Substitutions in a minibinder against a Nocardia DUF5753 domain-containing protein

Target, the DUF5753 domain-containing protein from Nocardia: MPDVIPGLLQTEAYARAVLTACIAITGGRDDLDDAVAARMARQHVLTTGKNRFHMLLGEAALWRTVGDTTVMVDQLDHLAGMLDHPRLRLGIIPLTAEYRAPATNFVIYDRTQVLTETVSAELTITRPSEIALHEKTFTILAEQASYGTEAAELISVVAERRRTGTRPGGVG

Starting binder: SESDGQLIIRAKTGPVFRVEYEQVPVDDPNVVRMRIRRMEQIEPPPNRPDGDGKATAEEWRLMEAVARDYLAEVEEAKARQ

Predicted structure:
């Protein structure tokens, strides 16, 4: 899902809004509280152990509205805070980057797993040859990504526009 | 065995599946074909009132489609190599 913040980086309110939409699409039972709790619990991998993470997300995920303004601003502030996480390298692919490969959200950690998401599922990929395929695409996208101060600026622009009520692309 | 692979699929509705798959030999060197060998549920959905722990038929169908879509992407990616 290139326009949704990765699950490992979601606030509880953002995750609830995403999962509410997923349940509405799939027509499943209302077990939302359990689904949200499970997603939040899986985030502990970021705070425990020694795994190192390199995550990429497209700038579109910053702009796509999930929940309401408060949910989005809190999510963007959380994402900006994650730029300082000691075991996470977080890259944001600018919308202005030349198209070299489809911008997508995925996580590679310790060269042992690739995590990716669709509308209805989260996939864990562990076969070395398939990890290698993803690493080629990942390398291309990582070269285009903004990190650190540049990534913080991309996030700040969107967060500030949401706080002031300014929206991009006024059609007139 | 070197062609064997495994994918873990966590349905957003709760159940978790393991998909075992393999690359199938084909005569055309420009074609890669992947086949699902086995798909099994390995974790139940969250607590549901009917409580039998099994994914629904619709959940199975949707997650099999997810697996096939992923394998199609692998087929295309490997064919370009």
């Amino acid at each position: 899902m290139p326009d949704v913040i990765p699950g490992l980086l979601q606030t509880e309110a953002y995750a609830r809004a995403v999962l509410t939409a997923c349940i509405a699409i799939t027509g499943g039972r209302d077990d939302l509280d359990d689904a949200v709790a499970a997603r939040m619990a899986r985030q502990h991998v970021l705070t425990t152990g020694k795994n190192r993470f390199h995550m990429l997300l497209g700038e579109a995920a910053l702009w796509r509205t999930v929940g309401d303004t408060t949910v989005m601003v809190d999510q963007l502030d959380h994402l900006a805070g994650m730029l300082d996480h000691p075991r996470l390298r977080l890259g944001i692919i600018p919308l202005t980057a030349e198209y070299r490969a489809p911008a997508t959200n995925f996580v590679i950690y310790d060269r042992t797993q690739v995590l990716t998401e669709t509308v209805s599922a989260e996939l864990t990929i562990t076969r070395p040859s398939e990890i290698a395929l993803h690493e080629k695409t990942f390398t291309i996208l990582a070269e285009q990504a903004s990190y650190g101060t540049e990534a913080a600026e991309l996030i700040s622009v969107v967060a500030e526009r949401r706080r002031t009520g300014t929206r991009p692309g006024g059609v007139g | 065995s070197e062609s064997d692979g495994q994918l873990i699929i966590r349905a957003k509705t709760g159940p978790v599946f393991r998909v075992e798959y393999e690359q199938v030999p084909v005569d055309d060197p420009n074609v890669v074909r992947m086949r699902i060998r086995r798909m099994e549920q390995i974790e139940p959905p969250p607590n549901r009132p009917d409580g039998d722990g099994k994914a629904t038929a619709e959940e199975w169908r949707l997650m099999e489609a997810v697996a096939r879509d992923y394998l199609a992407e692998v087929e295309e990616a490997k064919a370009r190599q």

Nothing was measured in a lab, so all structures and changes in binding here are computed predictions.

1. G5K put a lysine on a binder loop, where the glycine had only grazed target R127. Computed binding went up, and this design became the parent. K5 lay against the target's T126, R127 and P128, with a backbone hydrogen bond to R127, which binder Y21 now engaged too. The long side chain probably helped by covering a target loop that glycine had left exposed.

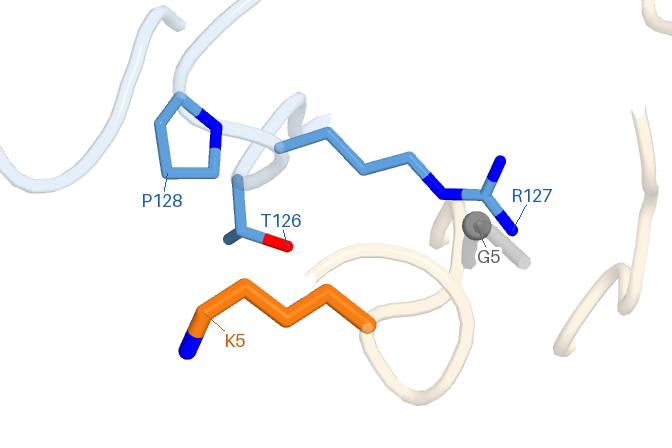
G5K beside target T126, R127 and P128, with the old binder laid onto the new pose (old side chain gray, new one orange, target residues blue). Each close-up shows one of several predicted models, with close polar atoms joined by dashes; some don't hold up in repeat predictions, and the text doesn't count them.

2. Q6P replaced the next loop residue, a glutamine with a backbone hydrogen bond to target T126. Computed binding stayed about level, so the parent was kept. Proline lost that bond and only brushed the target's T124 and T126. Either the bond was worth little or a stiffer loop made up for it.

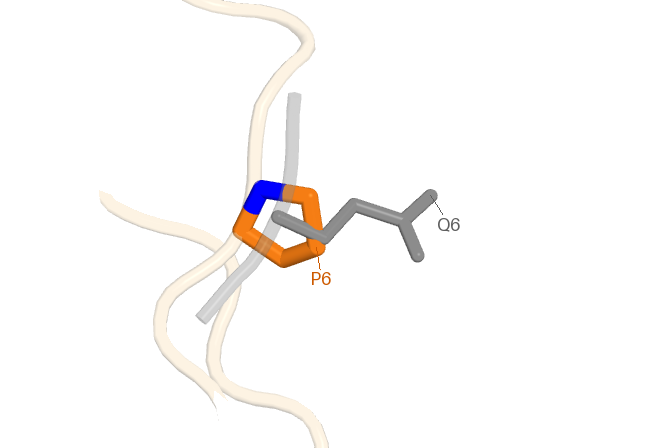
Q6P, with no target residue near enough to be drawn.

3. In the binder's helix, V66Y enlarged a valine that rested on target A121 and L123. Computed binding went down, and the valine stayed. Y66 hydrogen-bonded to target S120 and touched S120 and A121, but no longer L123, while binder Y21 lost a hydrogen bond to R127. The ring was likely too bulky for this spot against the target strand.

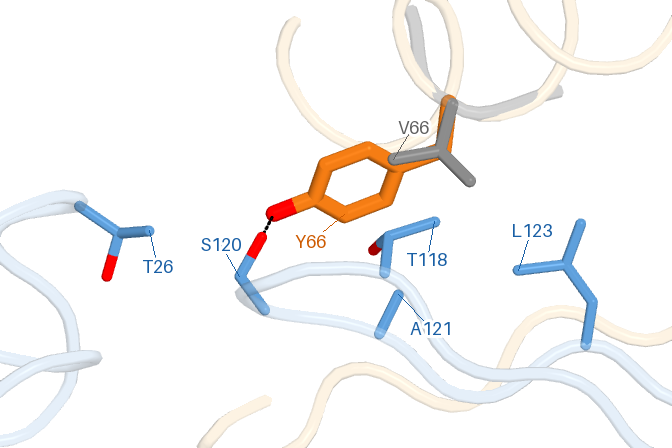
V66Y with target T26, T118, S120, A121 and L123.

4. Q81E changed the binder's last residue, which had only faint contact with target L133 and K136. There was no real change in computed binding, and the substitution was dropped. E81 settled against L133 but formed no salt bridge with K136, so the added charge apparently had little to do.

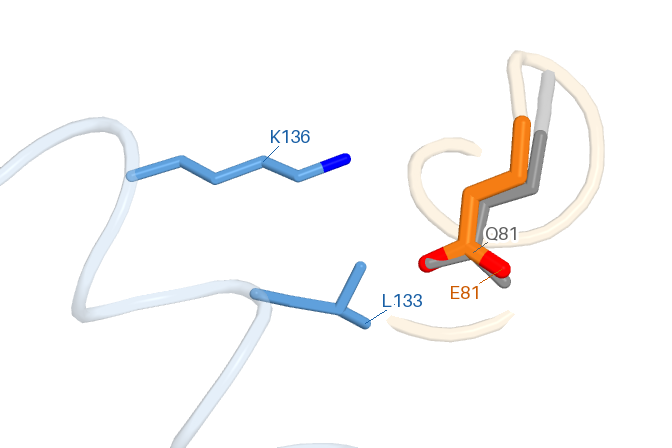
Q81E near target L133 and K136.

5. I8T altered a residue of the binder's first strand that paired, backbone to backbone, with target T124. Computed binding held steady, and the parent remained. Threonine kept the same pairing. Both residues are beta-branched and suit strands, and the contact ran through the main chain, which probably explains the tolerance.

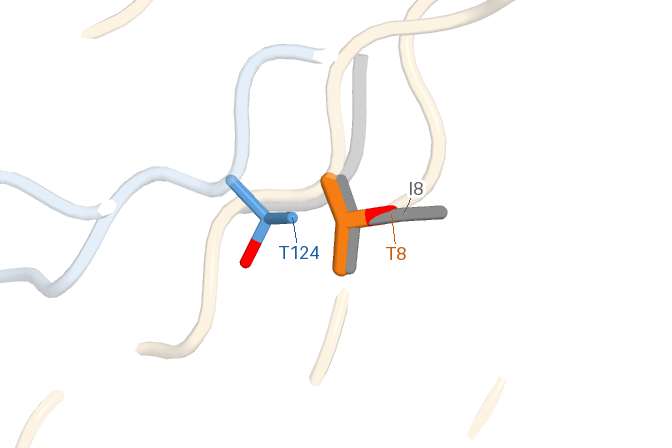
I8T opposite target T124.

6. This trial combined two binder loop substitutions, K12Y and T56D. K12 had touched target L19, C22, E117 and V119 through A121, forming a salt bridge with E117 but also sitting near the positive R39. T56 had no lasting target contact. Computed binding rose, making the pair part of the new parent. Y12 kept the backbone pairing with target S120, packed against L19, R39 and V119 through E122, and hydrogen-bonded to R39, E117 and the backbone of T118 and A121. D56 formed a salt bridge with target R29. Better packing, relief of the repulsion from R39 and the new charge pair could all have helped, but neither substitution was tried alone.

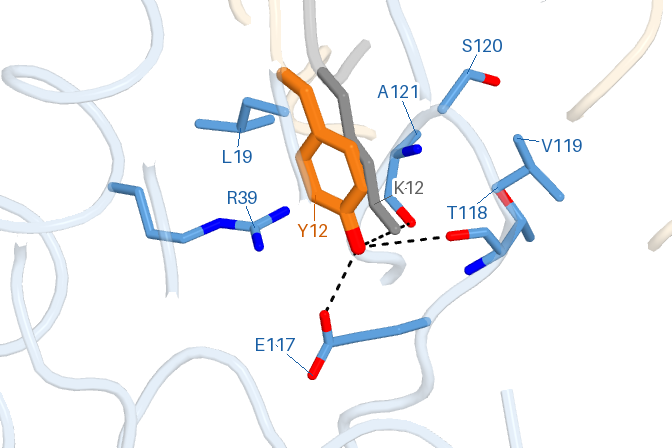
K12Y among target L19, R39 and E117 through A121.

7. Q6P was tried on the new parent, where the glutamine still made its backbone hydrogen bond to target T126. This time computed binding went up, and the proline was carried forward. P6 again only skimmed target T124 and T126, while binder D56 gained packing against R29. The local contacts do not explain the difference from trial 2. Any benefit from stiffening the loop seems to have depended on the rest of the design.

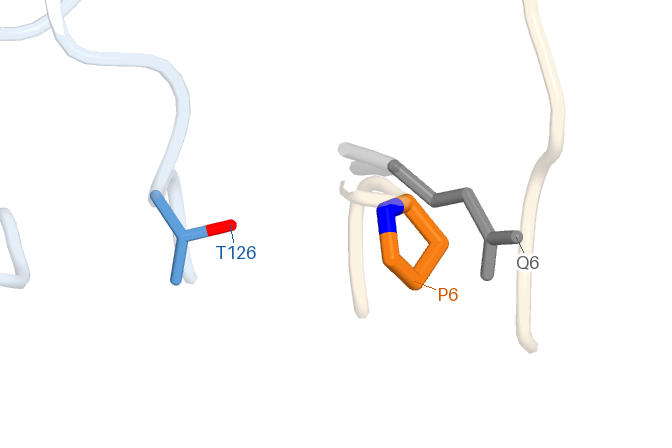
Q6P next to target T126.

8. Y12F removed the hydroxyl from the binder tyrosine that lay between target L19, R39 and the V119 to E122 stretch and hydrogen-bonded to E117. Computed binding was essentially unchanged, and the parent kept its tyrosine. F12 preserved the packing and the backbone pairing with S120 but lost the other hydrogen bonds. That suggests the ring mattered more than its hydroxyl.

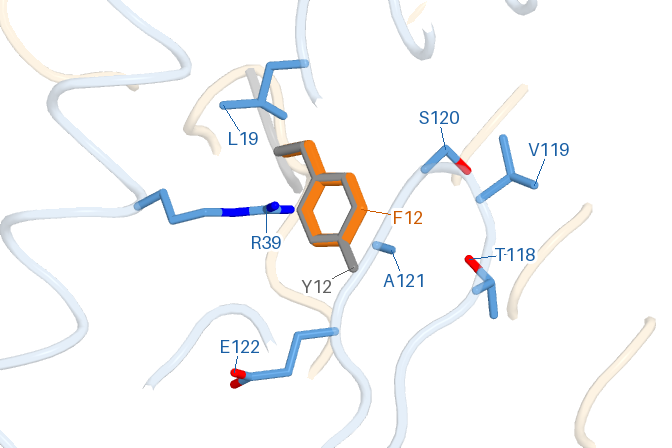
Y12F among target L19, R39 and T118 through E122.

9. P6Q restored the binder's glutamine, and N47Y came with it on another loop. P6 had been in light contact with target T124 and T126, and N47 with D34 and A37. The pair lowered computed binding and was discarded. Q6 regained its bond to T126, while Y47 hardly reached target D31 and D34. Nearby, binder P46 shifted from A37 and A38 toward D34, and binder R48 lost its salt bridge with D34. Undoing trial 7 could account for the decline, though the disturbed loop may have added to it.

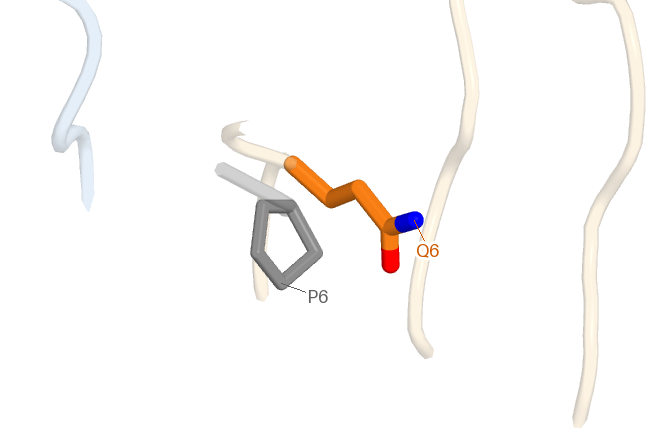
P6Q, shown without target residues because none is close enough.

10. I8V and A11L both fell in the binder's first strand, where I8 paired with target T124 and A11 just brushed S120 and A121. Computed binding fell, leaving the parent in place. V8 kept the pairing and L11 gained no real contact, but binder M63 lost its packing on S120 and A121. Since position 8 had tolerated threonine, crowding by the leucine is the likelier cause, although it was not isolated.

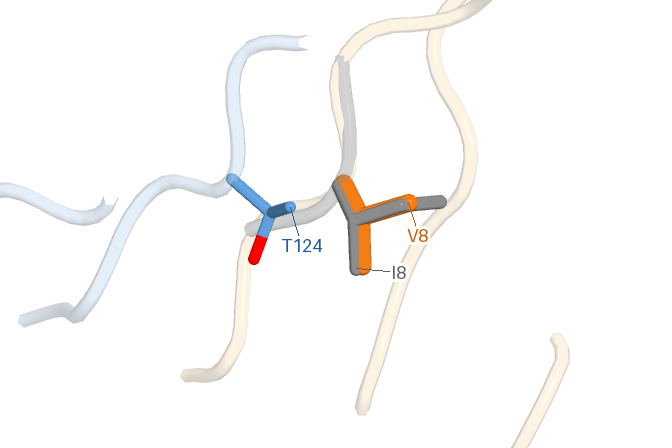
I8V across from target T124.

11. Y70F took the hydroxyl off a binder helix residue that packed against target L123, I125 and E130 and hydrogen-bonded to E130. Computed binding hardly moved, and the substitution was not kept. F70 gave up E130 but still covered L123 and I125, so the nonpolar contact appeared to be the important part.

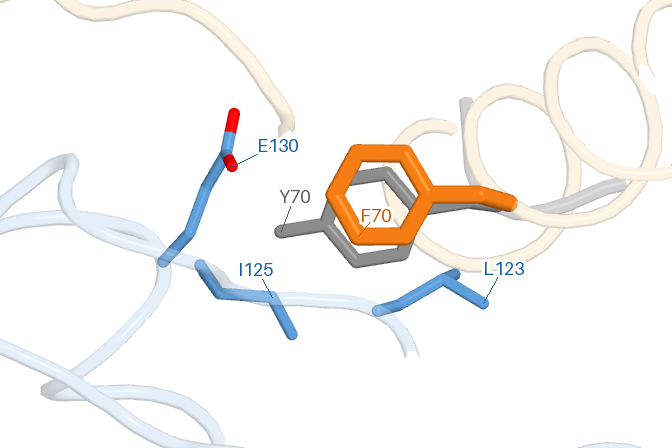
Y70F with target L123, I125 and E130.

12. L7Y put an aromatic ring in the binder's first strand, where leucine sat against target L123. Computed binding dropped sharply, and L7 was retained. Y7 still touched L123, but binder S3 lost its backbone bond to R127, K5 came off T126, and R10 came off E122. Losses on both sides of the substitution suggest that the larger residue pushed the strand out of its fit.

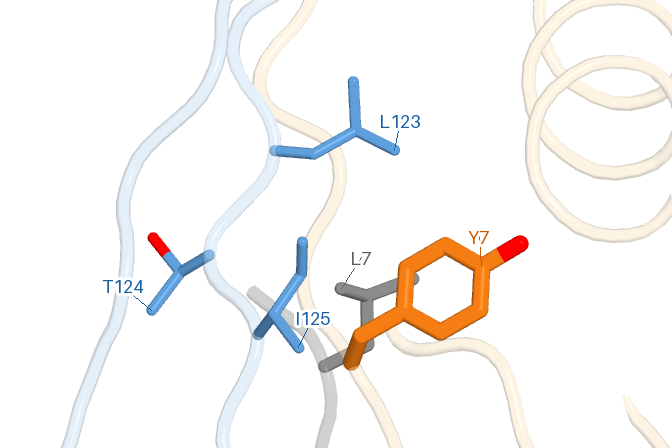
L7Y against target L123, T124 and I125.

13. On the binder's second strand, Y21W replaced a tyrosine that both packed against and hydrogen-bonded to target R127 and E130. Computed binding went down, so the parent stood. W21 kept most of those contacts but lost the side-chain hydrogen bond to R127. Binder S3 also lost its bond to R127, and K5 left P128. The wider ring probably fitted this target loop less well.

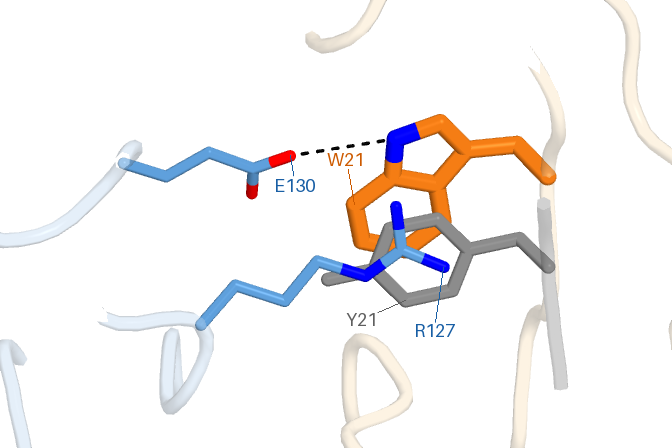
Y21W beside target R127 and E130.

14. Y70R returned to the binder tyrosine that covered target L123 and I125 and bonded to E130. The result was a large fall in computed binding, and the arginine was rejected. R70 formed a salt bridge with E130 and still reached L123 and I125, but binder Y12 and Y21 lost hydrogen bonds to E117 and R127, respectively. Given that phenylalanine was tolerated, a flexible, charged side chain was likely a poor replacement for a ring on this nonpolar patch.

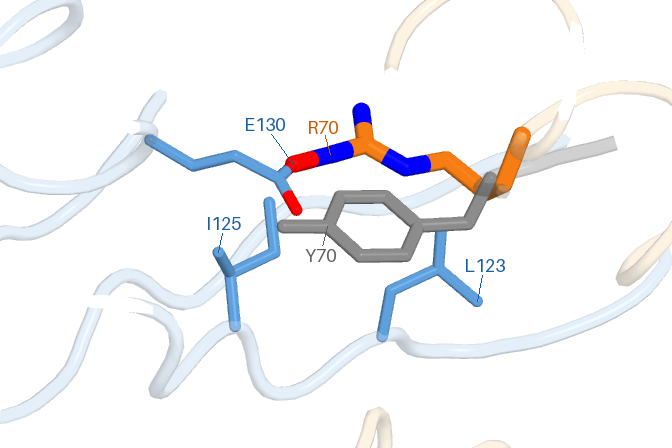
Y70R with target L123, I125 and E130.

15. I9K in the binder's first strand was combined with M63T in its helix. I9 had only marginal contact with target A121 through L123, while M63 packed against S120 and A121. Computed binding went down steeply, and neither was kept. The variant could not be placed reliably on the target, so its contacts are unknown. Lysine may have disrupted the binder's own core, or threonine may have been too short to replace methionine.

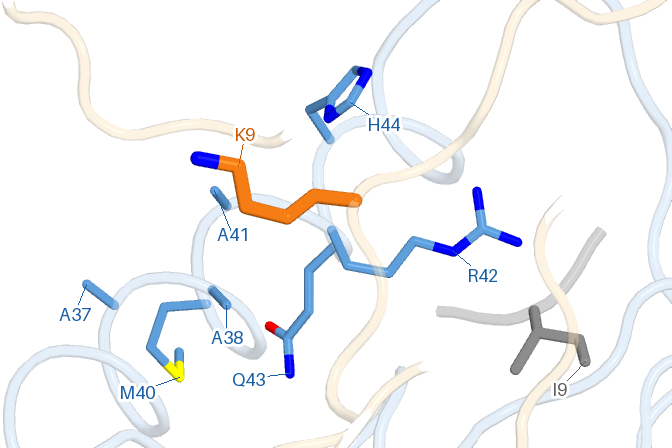
I9K, with the variant laid onto the parent's pose, and target A37, A38 and M40 through H44.

16. Y21Q and E59Y changed the binder tyrosine holding target R127 and E130 and a helix glutamate lying against target R29. Computed binding fell a long way, and the parent was retained. No trustworthy bound structure emerged. Losing the ring at 21 is a plausible cause, as is removing a negative charge beside R29, but the trial could not separate them.

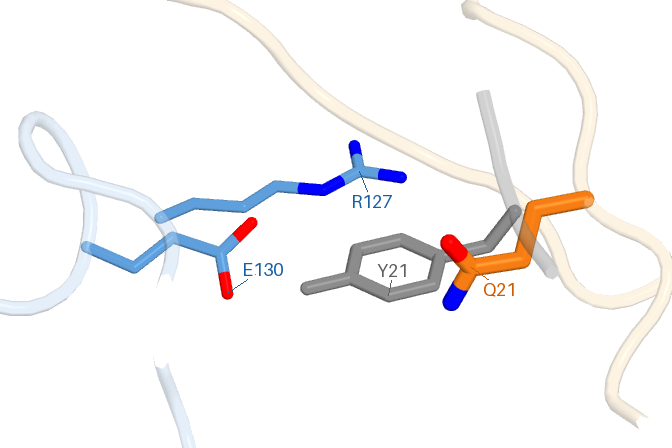
Y21Q, with the variant laid onto the parent's pose, and target R127 and E130.

The best design was the parent from trial 7, carrying G5K, Q6P, K12Y and T56D. Its computed binding was far above that of the starting binder, with a confidently predicted interface.

Final binder: SESDKPLIIRAYTGPVFRVEYEQVPVDDPNVVRMRIRRMEQIEPPPNRPDGDGKADAEEWRLMEAVARDYLAEVEEAKARQ

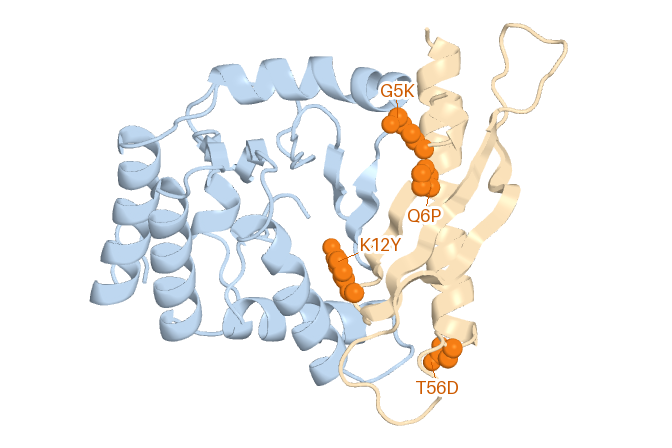
The final complex, with the target pale blue, the binder pale orange and the side chains that differ from the start as orange spheres.

For this target, the predictions favor a binder that pairs its backbone with S120, E122 and T124, here through positions 12, 10 and 8. Target A121, L123 and I125 want nonpolar cover of the right size: binder L7, M63 and V66, plus tyrosine or phenylalanine at 70. At one end of that strand, the predictions favor lysine over glycine at binder position 5 and tyrosine at 21, holding the target's T126 to E130 region. Proline at 6 helped only in the later parent. At the other end, they favor an aromatic ring at 12 against target L19 and R39, together with aspartate at 56 facing R29.

The things to avoid are bulkier rings at binder positions 7, 21 and 66, and arginine at 70. Binder I9, A11, N47 and E59 are best left alone, though each was changed only as part of a pair. A new hydrogen bond or salt bridge did not raise predicted binding when the surrounding fit suffered.